Student: The target is a DNA-directed DNA polymerase from the Parcubacteria group: MLYLFHGEPFWIQEKLLELEKRATEKNYEVFKIRDDSQVPLNSFLSRDLFGKKTFLILDNVLEIPERGEEVKKLAEDFSRSENIIAVVEEDISESSAKAFEKAGANIKEFKKPSAAKFLAWLSVKAKAAGLNLSKQDTDILILETGSNPFAILNKLERLSLESRLPARLPKAVGGNYFNFADAVFGKRKNQAISMLRSYIRDGLGAEEAFWKLRWKIKTLRLVDSGKKTTNLHPFVQKKAIQDLQNFSSRELKKISQDLLDIFSEVRRGEDNFEDGLERLIIKL

The starting binder is: MPVNFWDYFDEIEDLIDDLLDKFYDDLESSGLDDPSIEFLGFFAEFLNEVVFNDDSLSKFEDFDDLKDYLYRQKREFLRSIKERF

Structure prediction before any mutation:
Amino acid sequence: MLYLFHGEPFWIQEKLLELEKRATEKNYEVFKIRDDSQVPLNSFLSRDLFGKKTFLILDNVLEIPERGEEVKKLAEDFSRSENIIAVVEEDISESSAKAFEKAGANIKEFKKPSAAKFLAWLSVKAKAAGLNLSKQDTDILILETGSNPFAILNKLERLSLESRLPARLPKAVGGNYFNFADAVFGKRKNQAISMLRSYIRDGLGAEEAFWKLRWKIKTLRLVDSGKKTTNLHPFVQKKAIQDLQNFSSRELKKISQDLLDIFSEVRRGEDNFEDGLERLIIKL
Amino acid sequence: MPVNFWDYFDEIEDLIDDLLDKFYDDLESSGLDDPSIEFLGFFAEFLNEVVFNDDSLSKFEDFDDLKDYLYRQKREFLRSIKERF
């Protein structure tokens, strides 16, 4: 199969990272070839000596006359191959695009993403960096960077490193590990307190952290009750069932009561959300 | 014919883009104070779990079956959020 990816370099690279992961999981051998390679491209038409399929990435090779002609000459054969060949260019001439179409290539243009796709991407990247951004922080970040995704990633990395706390949080640990509510309901006390303090330092309100925990505890208690009247999405229920492995019904009830007590005391001016949440996390 | 990711790559990409756009529009029109990017991220993670898993994809008879499933899941996610917030 032959693909031609062209357009925004950042978004092409983000897609290629996803495709490489998928190819590796499916036991493909991944090769990346830039303009300085000496490897004959016809060697990638068939499976390797071990019967493995190949995912071949040809990065900016059409700019080089000899390589560009080699790729165009092989394009029909690549289209018919069991291997996956991705030609990656920022810009492509109309004549080259037409030649690839005629050869049976799948041509995909990578434009700037929609607002929704961009915000989803930002949410995932911030979570992976151990950051929990408020709406205000997200808006400031977008404004400061002009929505430039390279600048955003650099800023997220800097924000993650500029946490003035000792680096006890493993940045290499993936998934939901750095999410505040997951740290609390995973009983990772030191991590949860560090995230809460980072929230407040970064201009996030402790009240927002409170509401995130309240939503999580209501969800956990509802799933724990076994009531069939829940309108929870099955994916939400699956994650809740995983978290429920850490708590008894009695513990959930106590956490729910402690959150109500914090809210009541804050409304009376006898407490604040930061102090109340720190005490709750310490008692887990 | 079971859905295969490479056979439907372009259709899957276009489907995900449309689902995220419509989900975001639904969140903005829902009357929530803050269309949280967390809900977009959570929905995007769900979509990836379905489409980047051949065991999940192989459960769909064709691409229209996958499409109908994911649009239904978008509505269920939104309903679940609205009932909590």

Tutor: All structures and outcomes here are computed predictions, not experimental measurements.

Student: The first round makes E13Y in the binder's helix 1, with I37K and E49H in helix 2. E13 forms a salt bridge with target K15, I37 rests on target L119, S123 and T138, and E49 on target F235. What do these replacements do to predicted binding?

Tutor: They weaken it greatly, so the start remains our reference, the best design so far. The variant cannot be placed reliably, so its contacts are unknown. Losing a salt bridge or putting a charge against target L119 could each contribute.

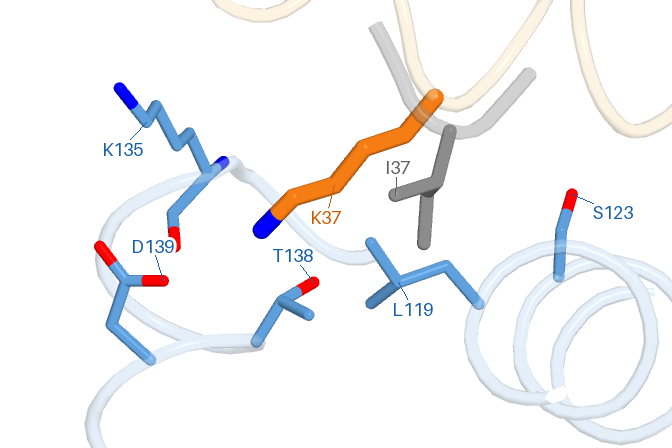
I37K, overlaid on the earlier pose near target L119, S123 and T138, with the old side chain gray, the new one orange and target residues blue. These views use one predicted model apiece and draw its polar contacts as dashes; the text goes by what most predictions agree on, which may be fewer bonds.

Student: In helix 1, D10 only grazes target N106 and K108. Is D10N predicted to be deleterious?

Tutor: No, highly advantageous, and it becomes the reference. N10 hydrogen-bonds to the backbone of target I107, and binder E49 gains a salt bridge with target K238. An amide can donate a hydrogen bond where a carboxylate cannot, which may explain the gain.

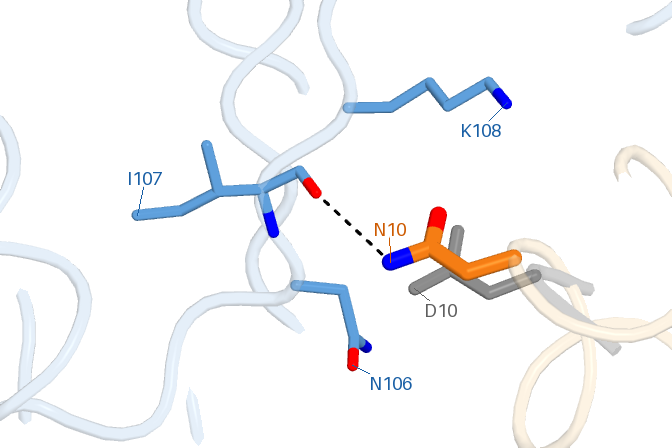
D10N beside target N106, I107 and K108.

Student: Loop residue D33 has no lasting contact, D34 lies near the like charge of target E208, and A44 in helix 2 brushes target A120. Would a D33T, D34E, A44L variant lose grip?

Tutor: No, its predicted grip stays about the same, and the reference stands. L44 settles against target A120, but the bridge to target K238 goes, so gains and losses may cancel.

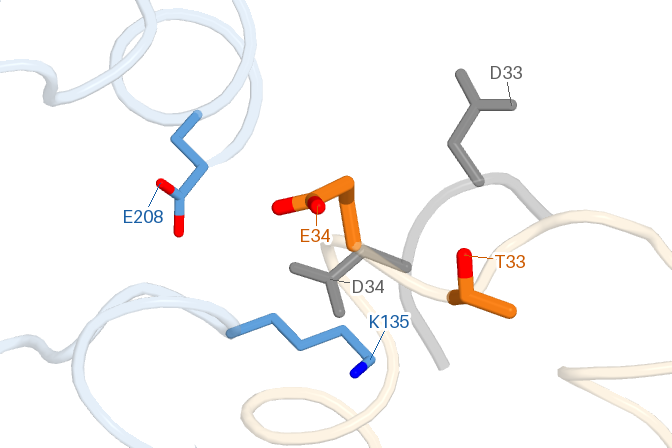
D34E and D33T with target K135 and E208.

Student: Now D34E comes with E38V and F46P in helix 2, where E38 touches target N176 and F46 lies against target H233 and F235. Will the target be bound less tightly?

Tutor: Yes, far less tightly in the prediction. None of the new residues keeps a stable contact. Proline removes an aromatic ring and probably disturbs the helix, though its effect cannot be separated from that of E38V.

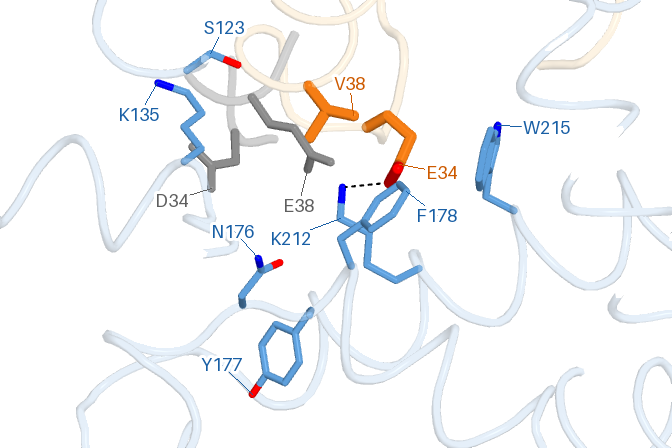
E38V and D34E with target residues including K135, N176, Y177 and F178.

Student: R84 in helix 4 leans on target W215. What does R84F do to binding?

Tutor: Nothing notable; predicted binding holds steady. F84 keeps target W215, adds a backbone hydrogen bond to it and reaches target L232, but the extra contacts bring no evident benefit.

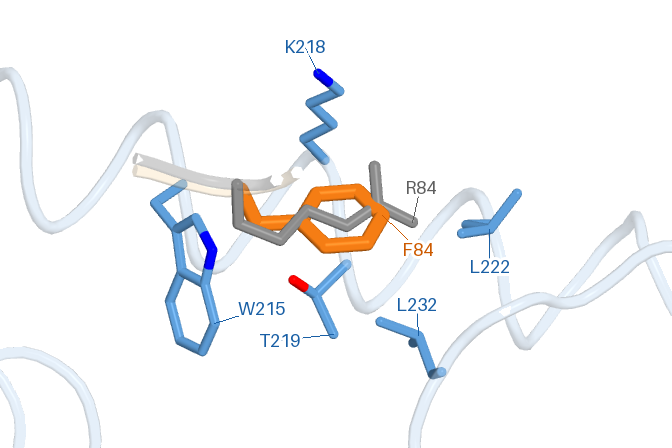
R84F near target W215 and L232.

Student: E49 contacts target F235 and K238. In helix 4, R79 has no regular partner and S80 skims the target around L232. Is combining E49M, R79I and S80E deleterious?

Tutor: No, it is computed to be neutral. The binder shifts, and none of the new residues holds on to the target, suggesting that the bridge to target K238 is dispensable.

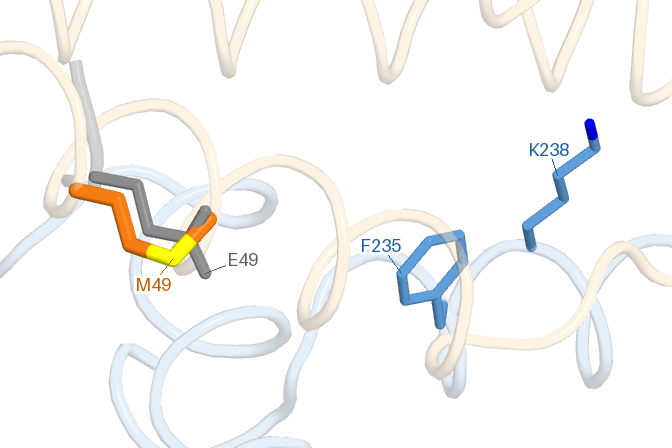
E49M with target F235 and K238.

Student: If D34E were made alone, in the loop near target E208, would the binder lose grip?

Tutor: No, its modelled grip is much the same. The longer side chain just reaches target K135, apparently too lightly to matter.

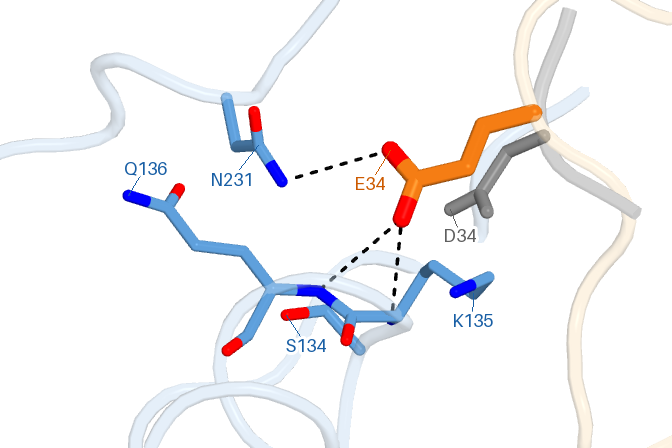
D34E near target S134, K135 and Q136, with the old binder overlaid on the new pose.

Student: E83 in helix 4 hardly meets target N231. Will the target be bound less tightly after E83D?

Tutor: No, about equally tightly by prediction. D83 hydrogen-bonds to target N231, perhaps gaining little over bonding to water. The reference still carries only D10N.

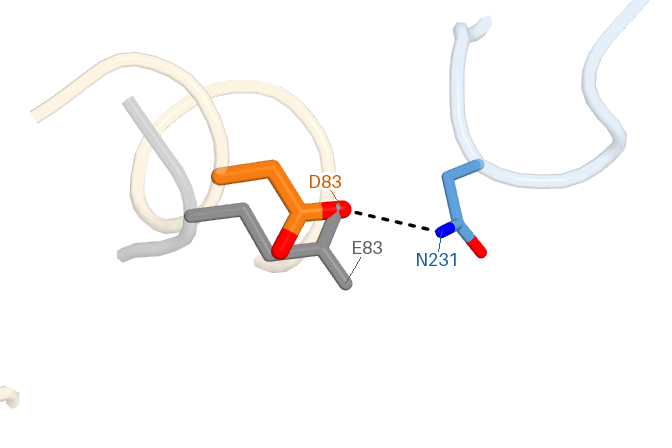
E83D beside target N231.

Student: In helix 2, I37 touches target L119, L122, S123 and T138, A44 grazes target A120, and F52 lies on target E18 and R22. What do I37A, A44L and F52N do together?

Tutor: They strengthen predicted binding, and all enter the reference. A37 keeps target L119 and the backbone hydrogen bond to S123, L44 rests on target A120, and N52 hydrogen-bonds to target R22. A polar amide may suit that charged patch, but no replacement is isolated, and A44L earlier belonged to a neutral set.

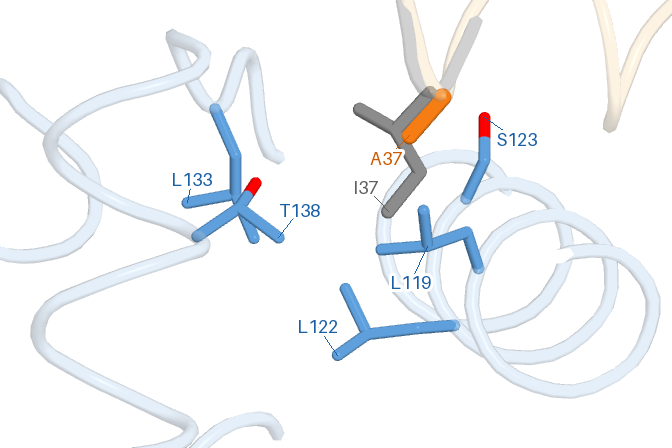
I37A among target L119, L122, S123 and T138.

Student: In this reference, loop residue D34 brushes target E208. Is D34E deleterious here?

Tutor: No, it is predicted to be neutral and is not kept. E34 lies against target K135, but a contact between flexible side chains is probably worth little.

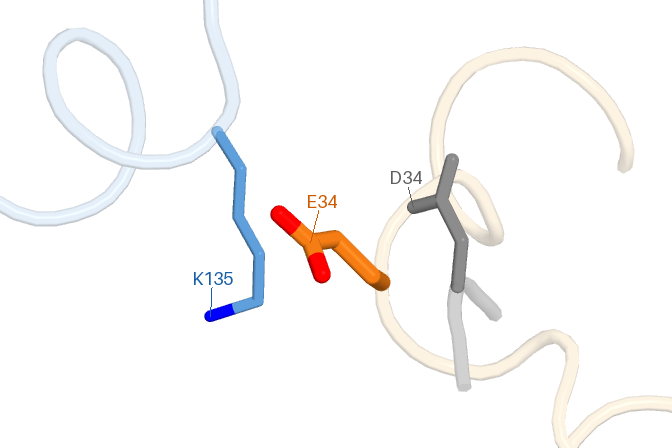
D34E beside target K135, with the old binder overlaid on the new pose.

Student: Y24 in helix 1 covers target A116 and L119. Would the Y24E variant lose grip?

Tutor: Yes, its grip is expected to loosen. E24 keeps target A116 but loses L119. A carboxylate likely suits this nonpolar patch less well than a ring.

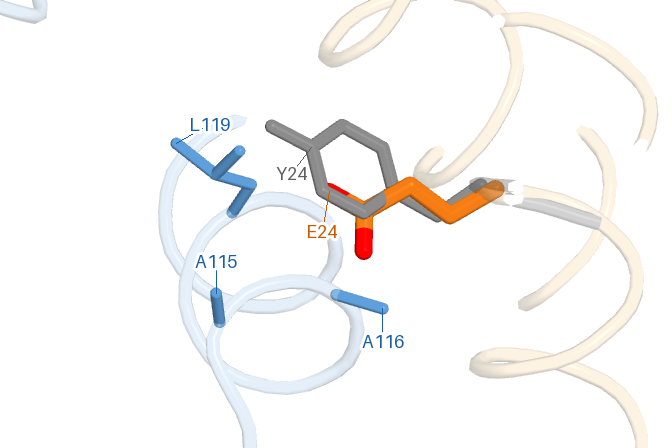
Y24E with target A115, A116 and L119.

Student: F9 in helix 1 nestles among target Y3, F5, K15, L19 and K108. Will the target be bound less tightly after F9W?

Tutor: Yes, less tightly, as modelled. W9 gains a hydrogen bond to target Y3 but leaves L19, and binder N10 loses its bond to target I107. The larger ring seems to unsettle the local fit.

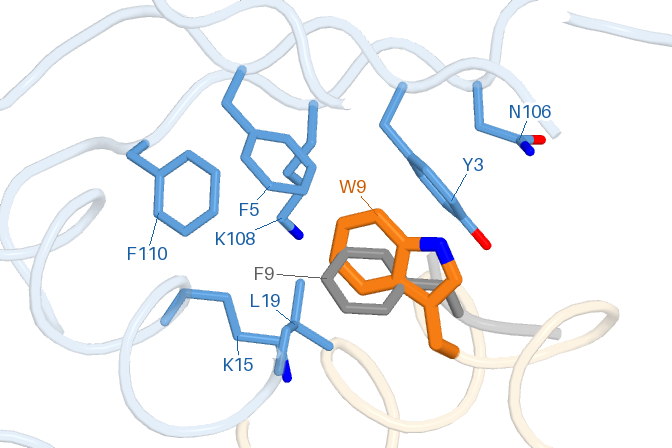
F9W among target Y3, F5, K15, L19 and K108.

Student: E83 in helix 4 now skims target K218. What does E83D do in this background?

Tutor: Nothing notable; computed binding holds steady. D83 finds no lasting partner, consistent with a position at the fringe of the interface.

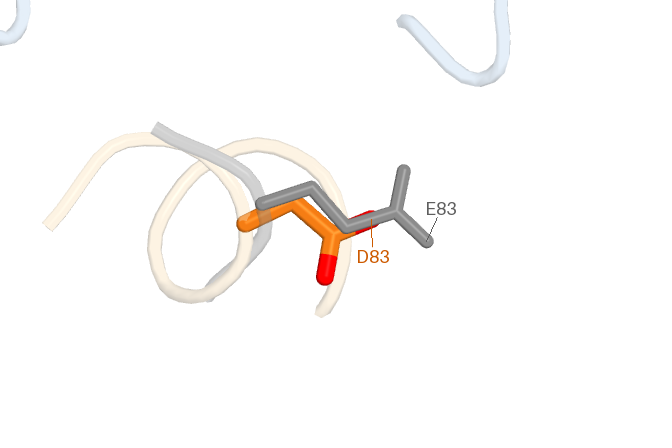
E83D, with no target residue close enough to draw.

Student: N10 bonds to the backbone of target I107, N52 bonds to target R22, and F77 in helix 4 touches target H233. Is combining N10M, N52T and F77M deleterious?

Tutor: Yes, it is predicted to be deleterious. M10, T52 and M77 touch target K108, R22 and H233 respectively, but the hydrogen bonds to target I107 and R22 vanish, including one from binder V51. Those losses are a plausible cause, though no single replacement can be blamed.

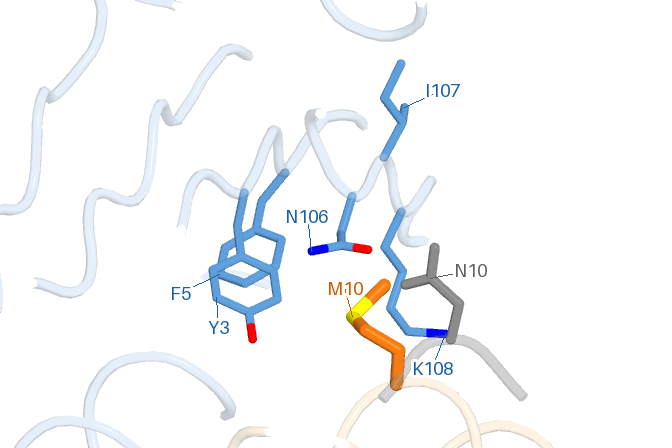
N10M near target N106, I107 and K108.

Student: D7 in helix 1 grazes target M1 and Y3, while loop residue P35 and N48 in helix 2 lack stable contacts. Would a D7E, P35N, N48Q variant lose grip?

Tutor: No, its predicted grip tightens, making it the reference. N35 lies against target Y177, while E7 still only grazes its neighbours and Q48 brushes target E18. Binder N52 gains a backbone hydrogen bond to target R22. The new loop contact may help, but credit belongs to the set.

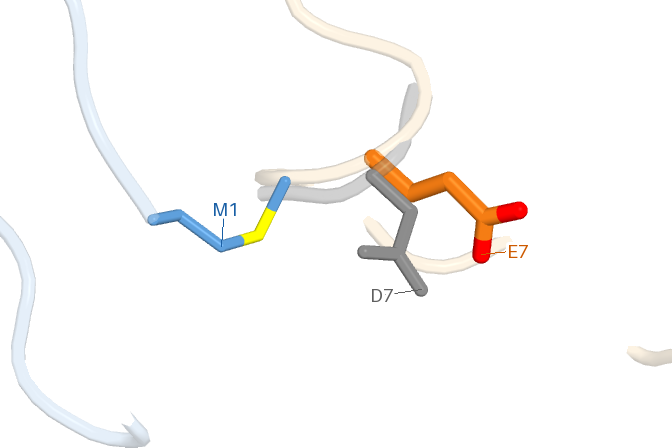
D7E beside target M1.

Student: R84 in helix 4 still rests on target W215. Will the target be bound less tightly after R84M?

Tutor: No, about equally tightly in the prediction, so R84 stays. M84 touches target W215, K218, T219 and L232. As with phenylalanine, wider contact here does not translate into improvement.

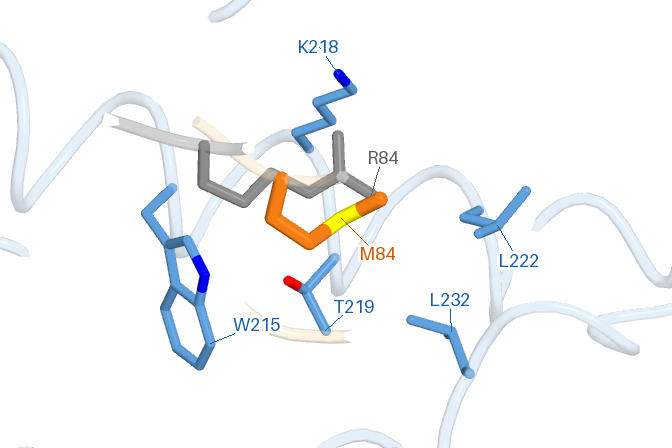
R84M among target W215, K218, T219 and L232.

Student: W6 in helix 1 sits against target M1, Y3, L19 and I84. In helix 2, E38 hydrogen-bonds to the backbone of target Y177 and F178, and L40 covers target A116, L119 and A120. What do W6I, E38N and L40M do to binding?

Tutor: They weaken predicted binding greatly. I6 keeps a backbone bond to target Y3 but packs toward R22, A23 and K26. N38 loses the bonds to the target backbone, M40 loses target L119, and binder N10 releases target I107. Several anchors seem to suffer at once, in unknown shares.

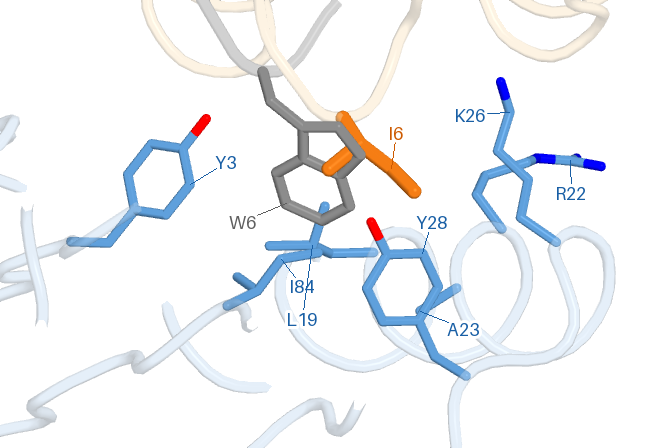
W6I with target residues including Y3, L19, R22 and I84.

Student: Which design is best overall?

Tutor: The one carrying D7E, D10N, P35N, I37A, A44L, N48Q and F52N, with a confidently modelled interface and far better predicted binding than the start: MPVNFWEYFNEIEDLIDDLLDKFYDDLESSGLDDNSAEFLGFFLEFLQEVVNNDDSLSKFEDFDDLKDYLYRQKREFLRSIKERF

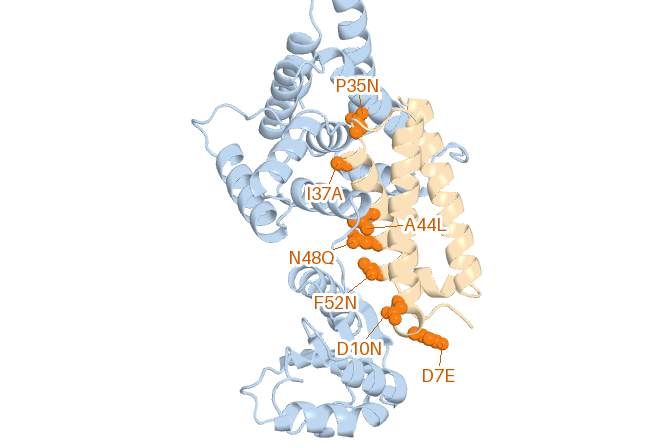
The final complex, with the target pale blue, the binder pale orange and side chains that differ from the start as orange spheres.

Student: What does this target want from a binder?

Tutor: Most clearly, the predictions favor asparagine at binder position 10, bonding to the backbone of target I107. They also prefer phenylalanine over tryptophan at 9, and tyrosine over glutamate at 24, against target A116 and L119.

Combined replacements give less direct support for keeping binder W6, L40 and F46 as nonpolar anchors, E38 against the backbone of target Y177 and F178, and E13 paired with target K15. Binder A37, L44 and N52 are favored as one group, and E7, N35 and Q48 as another.

The replacements tried at binder positions 34, 83 and 84 offer little on their own. The predictions argue against extra bulk at 9, an acid at 24 and, more tentatively, lysine at 37, proline within helix 2 or anything that costs N10 its hydrogen bond.